The target is a conserved domain protein from Acaryochloris, and the sequence used here may represent only one domain of it. Its site consists mainly of the N-terminal helix and the loop that follows, a stretch rich in charged side chains, with a few residues from further along the chain at its edges.

Target sequence: MDMKQLRERLNKRPEEIAVELNVALSTVRNWESGRHEPRLPISEIPQFLKTYQCSLDDAIAAAAASHKKFHGKKQS

Starting binder, a nanobody (VHH): QVQLQESGGGLVQAGGSLRLSCAASRSIDSLILMNWYRQPPGMQRELVATISSDGSTLYADSVKGRFTISRDRARNTVYLQMNSLKPEDTGVYYCNALEKGDDDDGYDSYWGQGTQVTVSS

This is the structural model for those sequences.
Amino acid sequence: MDMKQLRERLNKRPEEIAVELNVALSTVRNWESGRHEPRLPISEIPQFLKTYQCSLDDAIAAAAASHKKFHGKKQS
Amino acid sequence: QVQLQESGGGLVQAGGSLRLSCAASRSIDSLILMNWYRQPPGMQRELVATISSDGSTLYADSVKGRFTISRDRARNTVYLQMNSLKPEDTGVYYCNALEKGDDDDGYDSYWGQGTQVTVSS
């Protein structure tokens, strides 16, 4: 499961995530494209997991999947 | 347009099992992902399980270890195997499918009509 799928499965638009997490829309889009991985203070992790309705392990796997897709598949 | 039809709901005793099916009107290979949602009586609809196009799955904490989402690509059907059922699993279960929309961030979302699951104590 990648970052875009984490959002999509909730039937949410990227704008909704951005509002819930108080981040720029471009931040959410960069997570989903894999250009950037999420980098959060420890204090913000509970809200991140609540917004995406996932475990920390699911979030780690999704961030890694998106990052790998951005960097790995474009080299082929 | 994707048409979804759920089946397999019913009345079951606590501790029992049911298998729900969701037949899609066209190939599920073209979909981004498929979900099972449920709506308990008097409550809002909640996500239960997801299966993505690459076969990866994700479950709500309340059903982990008891429910399994799977698919049969040849039959364009997604299943939800529900074991160790509890009264709190009672609700209308909906199949949901997402297809990539026309814009980069968009998706088209399709819903079945739902199937009732009732778990008696």

All structures and binding outcomes here were computed by a structure prediction model, and none was measured experimentally. Residues are numbered sequentially along each chain, not by an antibody scheme.

At the start, the binder's CDR1 lay against target Gln5, Glu8 and Arg9, its CDR2 covered Met1 and Arg9, and its CDR3 hydrogen-bonded to Asn11 and reached Arg29. Each mutant was made from the working design, the best so far, and replaced it only by ranking better.

## Mutant 1: S109D

S109D, in CDR3, ranked far worse than the starting design. Binder Ser109 had hydrogen-bonded to target Asn11, whereas the mutant could not be placed on the target with confidence. A negative charge may be poorly tolerated beside this neutral loop residue.

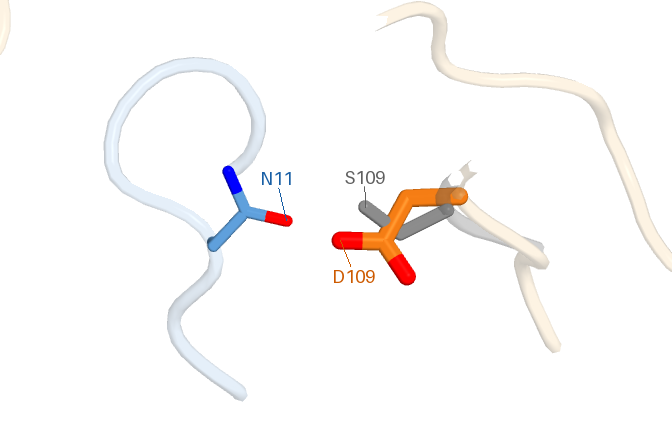
S109D overlaid on the earlier pose near target Asn11, with the old side chain gray, the new one orange and the target blue. Throughout, dashed lines are the polar contacts of just the one model drawn; some don't hold up in repeat predictions, and the text doesn't count them.

## Mutant 2: L58N

Predicted binding was weaker with L58N in CDR2. The leucine had rested against target Met1, Arg9 and Asp58. Asparagine still touched Met1 and made hydrogen bonds to the other two, but these apparently did not repay the loss of nonpolar surface.

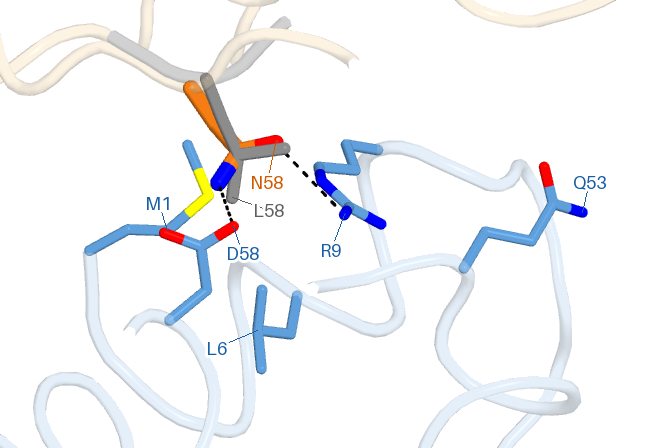
L58N among target Met1, Leu6, Arg9, Gln53 and Asp58.

## Mutant 3: L98S

The CDR3 change L98S ranked worse. It traded packing against target Glu8 for a hydrogen bond to Asn11. Binder Tyr107 also gained a hydrogen bond to target Arg7, while binder Lys100 came close to target Lys4. Lost packing, repulsion between the lysines, or both may have outweighed the new bonds.

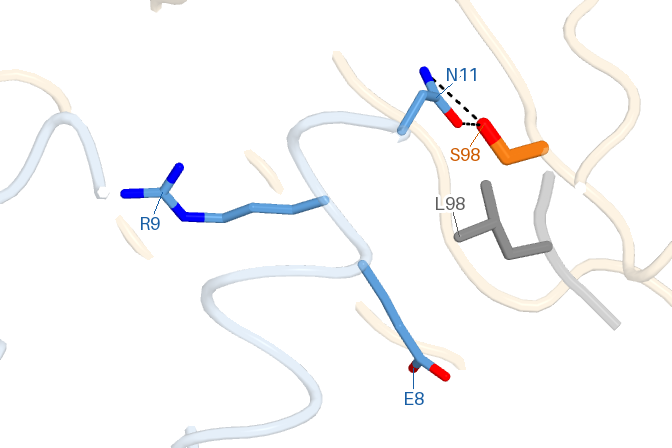
L98S beside target Glu8, Arg9 and Asn11.

## Mutant 4: L58S

With L58S, predicted binding was far weaker. The leucine's contacts with target Met1, Arg9 and Asp58 gave way to an uncertain binding arrangement. Since serine fared worse than asparagine, this CDR2 position probably needs some bulk as well as nonpolar character.

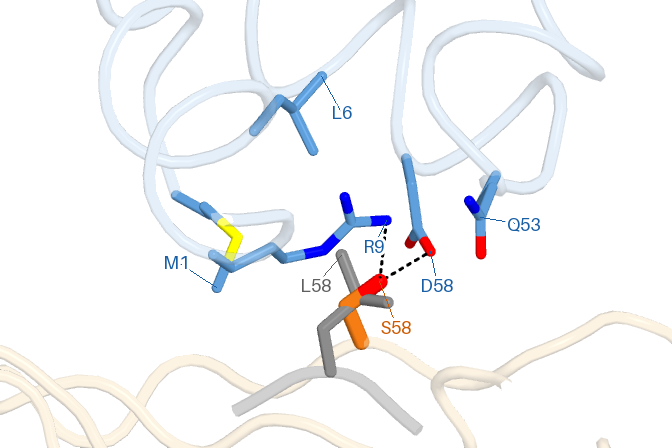
L58S with target Met1, Arg9, Asp58 and their neighbors.

## Mutant 5: I32M

I32M, in CDR1, ranked worse. Isoleucine had lain against target Glu8, which methionine only grazed. A branched, less flexible side chain may hold this contact more readily than a long, mobile one.

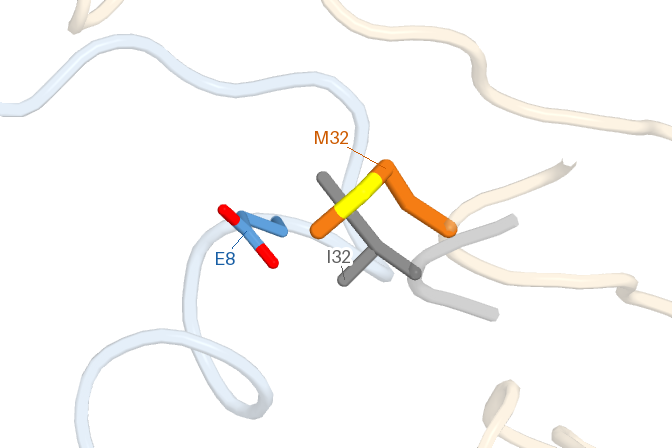
I32M next to target Glu8.

## Mutant 6: L33N, N35E and Y107W

Combining L33N and N35E in CDR1 with Y107W in CDR3 ranked far worse. Binder Leu33 had covered target Gln5, Glu8 and Arg9. Binder Asn35 had hydrogen-bonded to the target backbone at Arg9, and binder Tyr107 to the backbone at Asn11 and Lys12. No reliable complex emerged for the mutant, and the loss cannot be assigned to any one change.

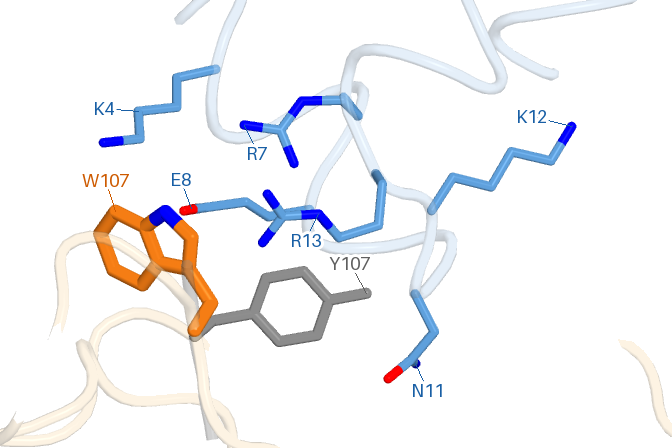
Y107W overlaid on the earlier pose, with target Lys4, Arg7, Glu8, Asn11, Lys12 and Arg13.

## Mutant 7: L33A

L33A, in CDR1, ranked better and became the working design. Where leucine had touched target Gln5, Glu8 and Arg9, alanine touched only Arg9. Binder Leu98 gained contact with that arginine, while the binder's framework Leu47 lost it. The smaller side chain may have let the target helix settle more comfortably against the binder.

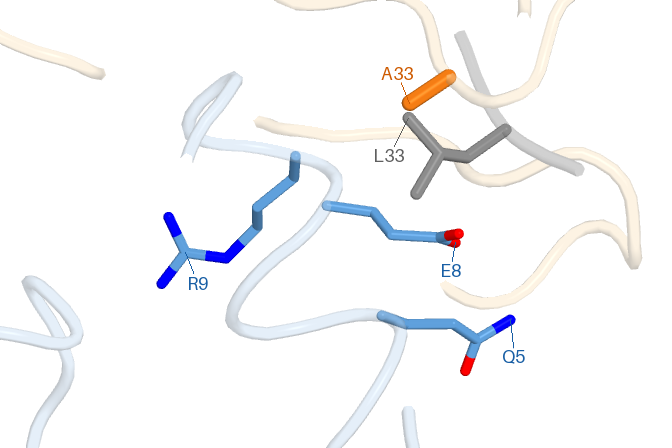
L33A facing target Gln5, Glu8 and Arg9.

## Mutant 8: Y59R

Y59R, in CDR2, left predicted binding essentially unchanged and was not kept. Both tyrosine and arginine only brushed target Asp58, so the added positive charge produced no salt bridge.

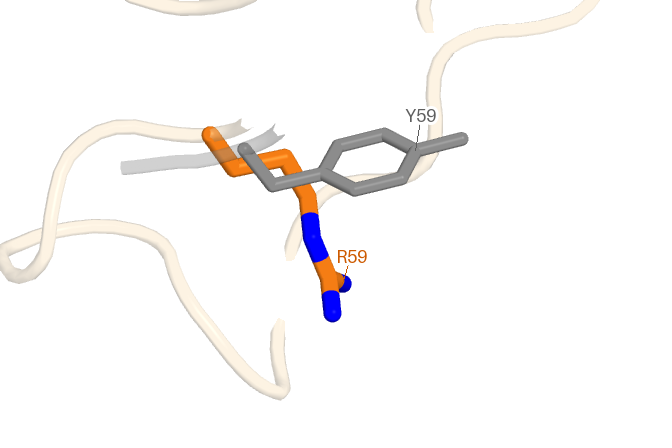
Y59R, with no target residue near enough to be drawn.

## Mutant 9: T50S

Predicted binding weakened with T50S in CDR2. Threonine had contacted both target Met1 and Arg9, whereas serine reached only Arg9. Threonine's extra methyl group probably supplied the nonpolar contact with the methionine.

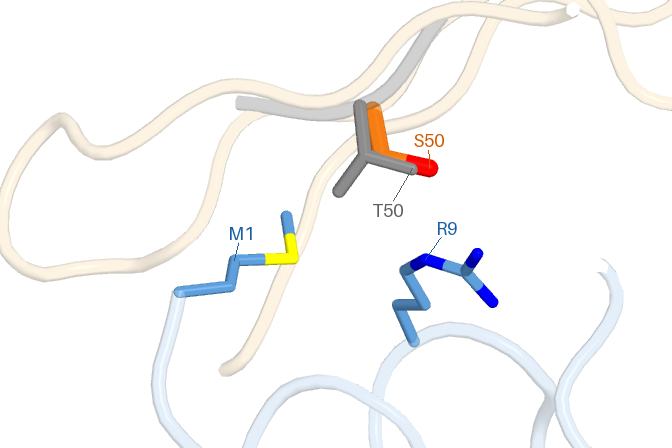
T50S beside target Met1 and Arg9.

## Mutant 10: A33D, S56T and L98R

A33D, S56T and L98R, one in each CDR, together ranked far worse. In the working design, binder Ala33 met target Arg9, binder Ser56 met Met1, and binder Leu98 met Arg9 and Asn11. The mutant's placement was too uncertain to interpret. Burying new charges around target Arg9 is a plausible cause, but none of these changes was tested alone.

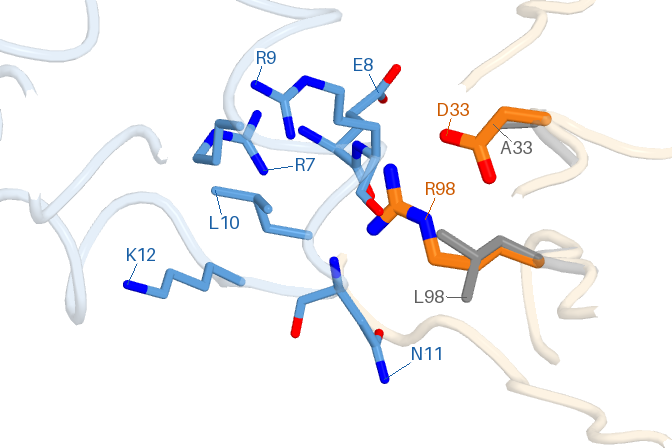
L98R and A33D overlaid on the earlier pose, along target Arg7 through Lys12.

## Mutant 11: Y107F

The CDR3 change Y107F ranked about the same and was not carried forward. In the working design, the tyrosine now lay against target Glu8 and hydrogen-bonded to it. Phenylalanine lost that bond but touched both Glu8 and Asn11, suggesting that the hydroxyl was dispensable.

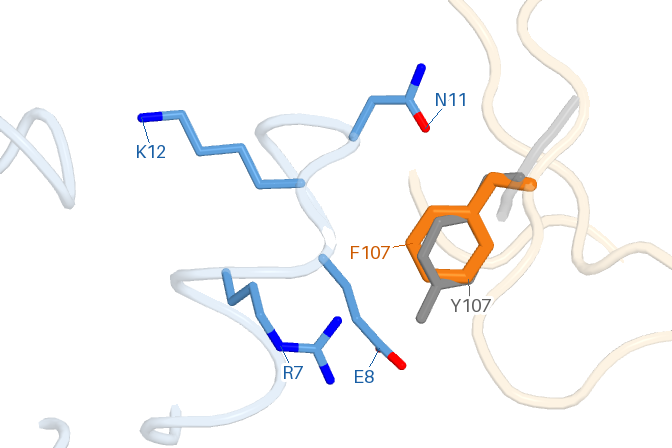
Y107F near target Arg7, Glu8, Asn11 and Lys12.

## Mutant 12: T57F

T57F, in CDR2, made no appreciable difference to the ranking, and threonine stayed. Neither side chain had more than glancing contact with target Met1, so the ring apparently found little surface to cover.

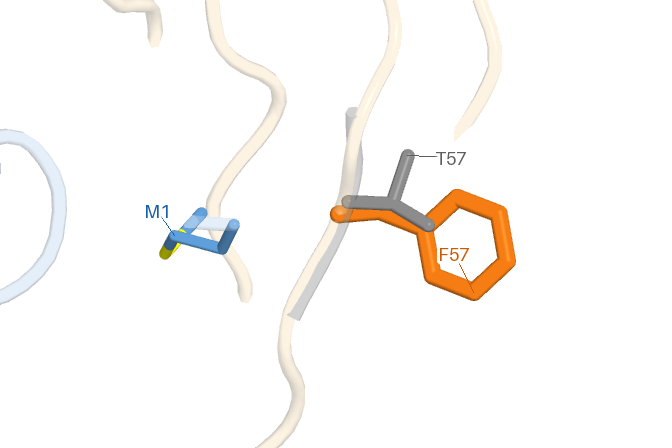
T57F near target Met1.

## Mutant 13: I32V

Predicted binding was stronger with I32V in CDR1, which joined L33A in the working design. Valine preserved the contact with target Glu8, and binder Ser52 now reached target Gln5. Trimming the side chain while keeping its branch may have allowed a closer fit.

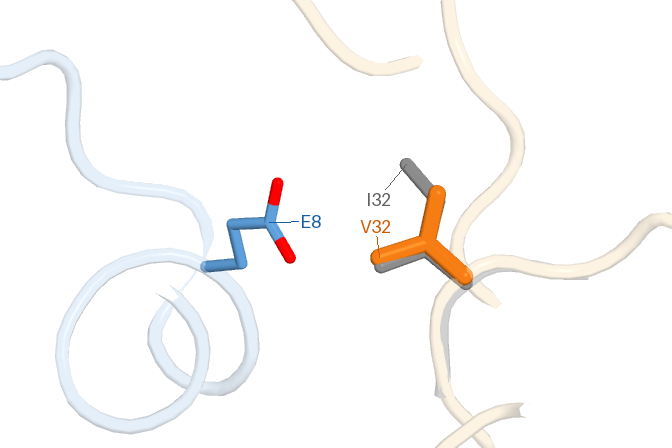
I32V next to target Glu8.

## Mutant 14: V32K

V32K ranked worse. Like valine, lysine lay against target Glu8, but it formed no salt bridge despite the opposite charge. Binder Ser52 lost contact with target Gln5, binder Asp103 lost its salbridge to target Arg13, and binder Asp105 left target Pro14. The longer chain seems to have disturbed the fit well beyond CDR1.

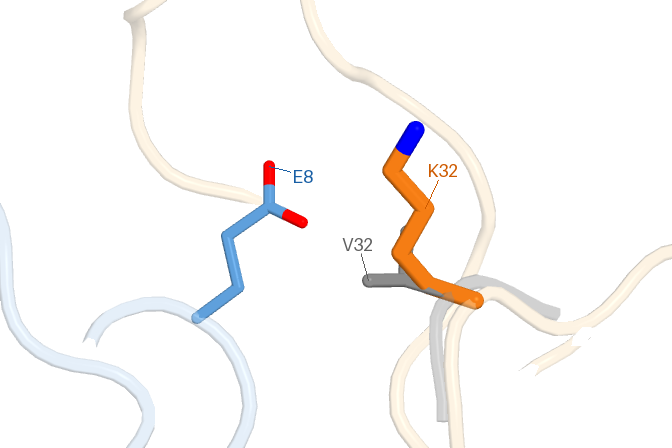
V32K beside target Glu8.

## Mutant 15: V32Y, N35W and L58W

Predicted binding was far weaker when V32Y and N35W in CDR1 were combined with L58W in CDR2. The replaced residues had supplied, respectively, contact with target Glu8, a hydrogen bond to the Arg9 backbone, and packing against Met1, Arg9 and Asp58. The model found no dependable pose for the mutant. The aromatic rings may have crowded the interface, though their separate effects are unknown.

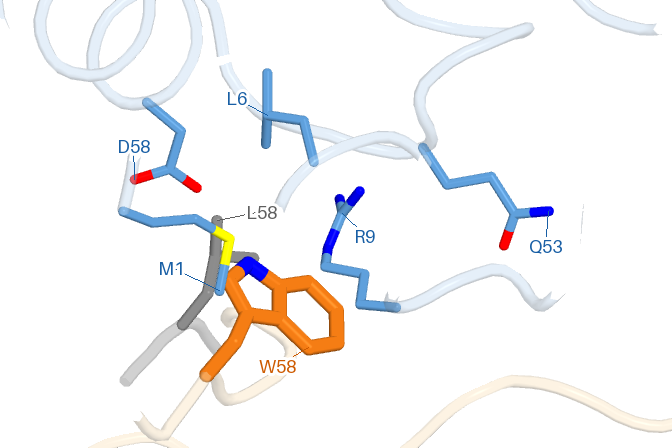
L58W among target Met1, Leu6, Arg9, Gln53 and Asp58.

## Mutant 16: S52L

S52L, in CDR2, ranked far worse. Serine had touched target Gln5, and leucine reached both Gln5 and Met1, while binder Thr50 lost its contact with that methionine. Leucine may have displaced a better interaction, although this modest exchange does not fully explain so large a drop.

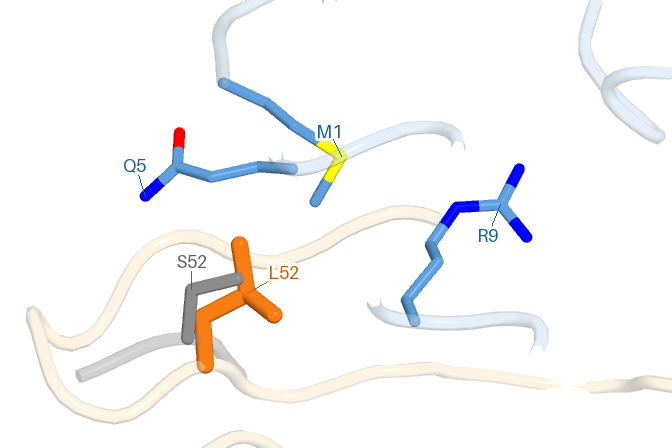
S52L with target Met1, Gln5 and Arg9.

## Mutant 17: L58I, L98I and Y107T

L58I in CDR2, with L98I and Y107T in CDR3, ranked better, and all three entered the working design. Binder Ile58 retained the contacts with target Met1, Arg9 and Asp58. Binder Ile98 stayed against target Arg9 but left Asn11. Binder Thr107 still touched target Glu8, with the hydrogen bond now going to Asn11 instead.

Elsewhere, binder Thr50 gained a hydrogen bond to target Arg9, binder Ser56 one to the target Met1 backbone, and binder Lys100 a salt bridge to target Glu8. Binder Ser52 and Asp54 let go of target Gln5, and binder Lys64 lost its salt bridge to target Asp58. The beta-branched side chains may have improved the overall seating, but the gain can be credited only to the set.

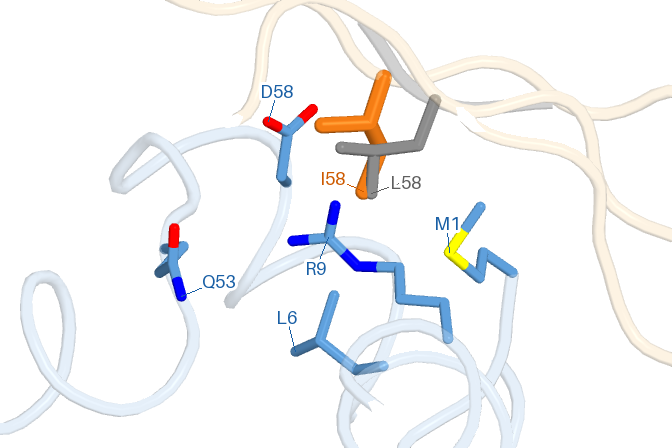
L58I with target Met1, Arg9, Asp58 and their neighbors.

## Mutant 18: S109Q

S109Q, in CDR3, ranked about level with the working design and was not kept. Serine and glutamine both rested against target Asn11. This tolerance suggests that aspartate's earlier cost came from charge more than size, although the surrounding design had since changed.

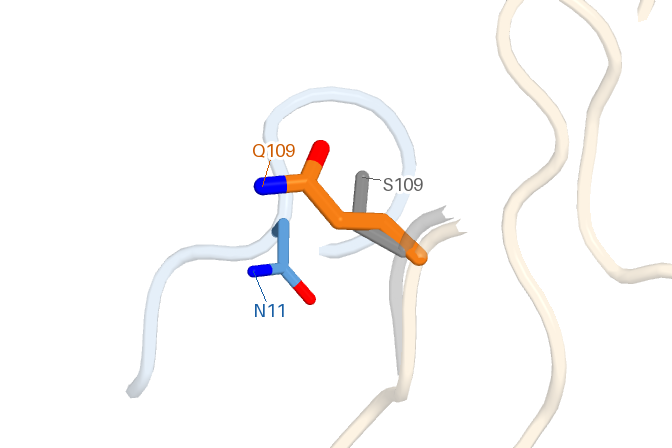
S109Q beside target Asn11.

## The final design and what the target favors

The best design was mutant 17, carrying I32V, L33A, L58I, L98I and Y107T. It ranked far better than the start, and its interface was predicted with confidence.

Final sequence: QVQLQESGGGLVQAGGSLRLSCAASRSIDSLVAMNWYRQPPGMQRELVATISSDGSTIYADSVKGRFTISRDRARNTVYLQMNSLKPEDTGVYYCNAIEKGDDDDGTDSYWGQGTQVTVSS

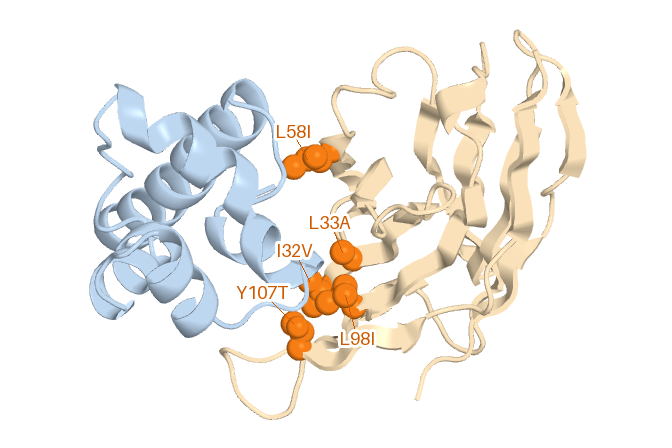
The whole final complex, with the target pale blue, the binder pale orange and the side chains that differ from the start as orange spheres.

The predictions favored compact, uncharged side chains around target Met1, Glu8 and Arg9. On the binder, that meant small, branched valine at 32, alanine at 33, threonine over serine at 50, and leucine or isoleucine at 58 and 98. Hydrogen bonds bordered this patch, from binder Asn35 and Ser56 to the target backbone and from binder Thr107 to target Asn11.

CDR3 added salt bridges from binder Lys100 to target Glu8, and from binder Asp103, Asp104 and Asp105 to the target's basic Lys4, Arg13 and Arg29. Those binder positions were never varied, so their contribution remains untested. Binder positions 57 and 59 lay at the margin and accepted the changes tried.

The predictions argued against long side chains at binder position 32, leucine's bulk at 52, a negative charge at 109, and small polar replacements at 58 or 98, even when they added hydrogen bonds. Combinations that brought charges or large rings into the central patch also fared badly. Overall, predicted binding was strongest with a close fit of small and branched side chains against the helix, and charge pairing kept to its edges.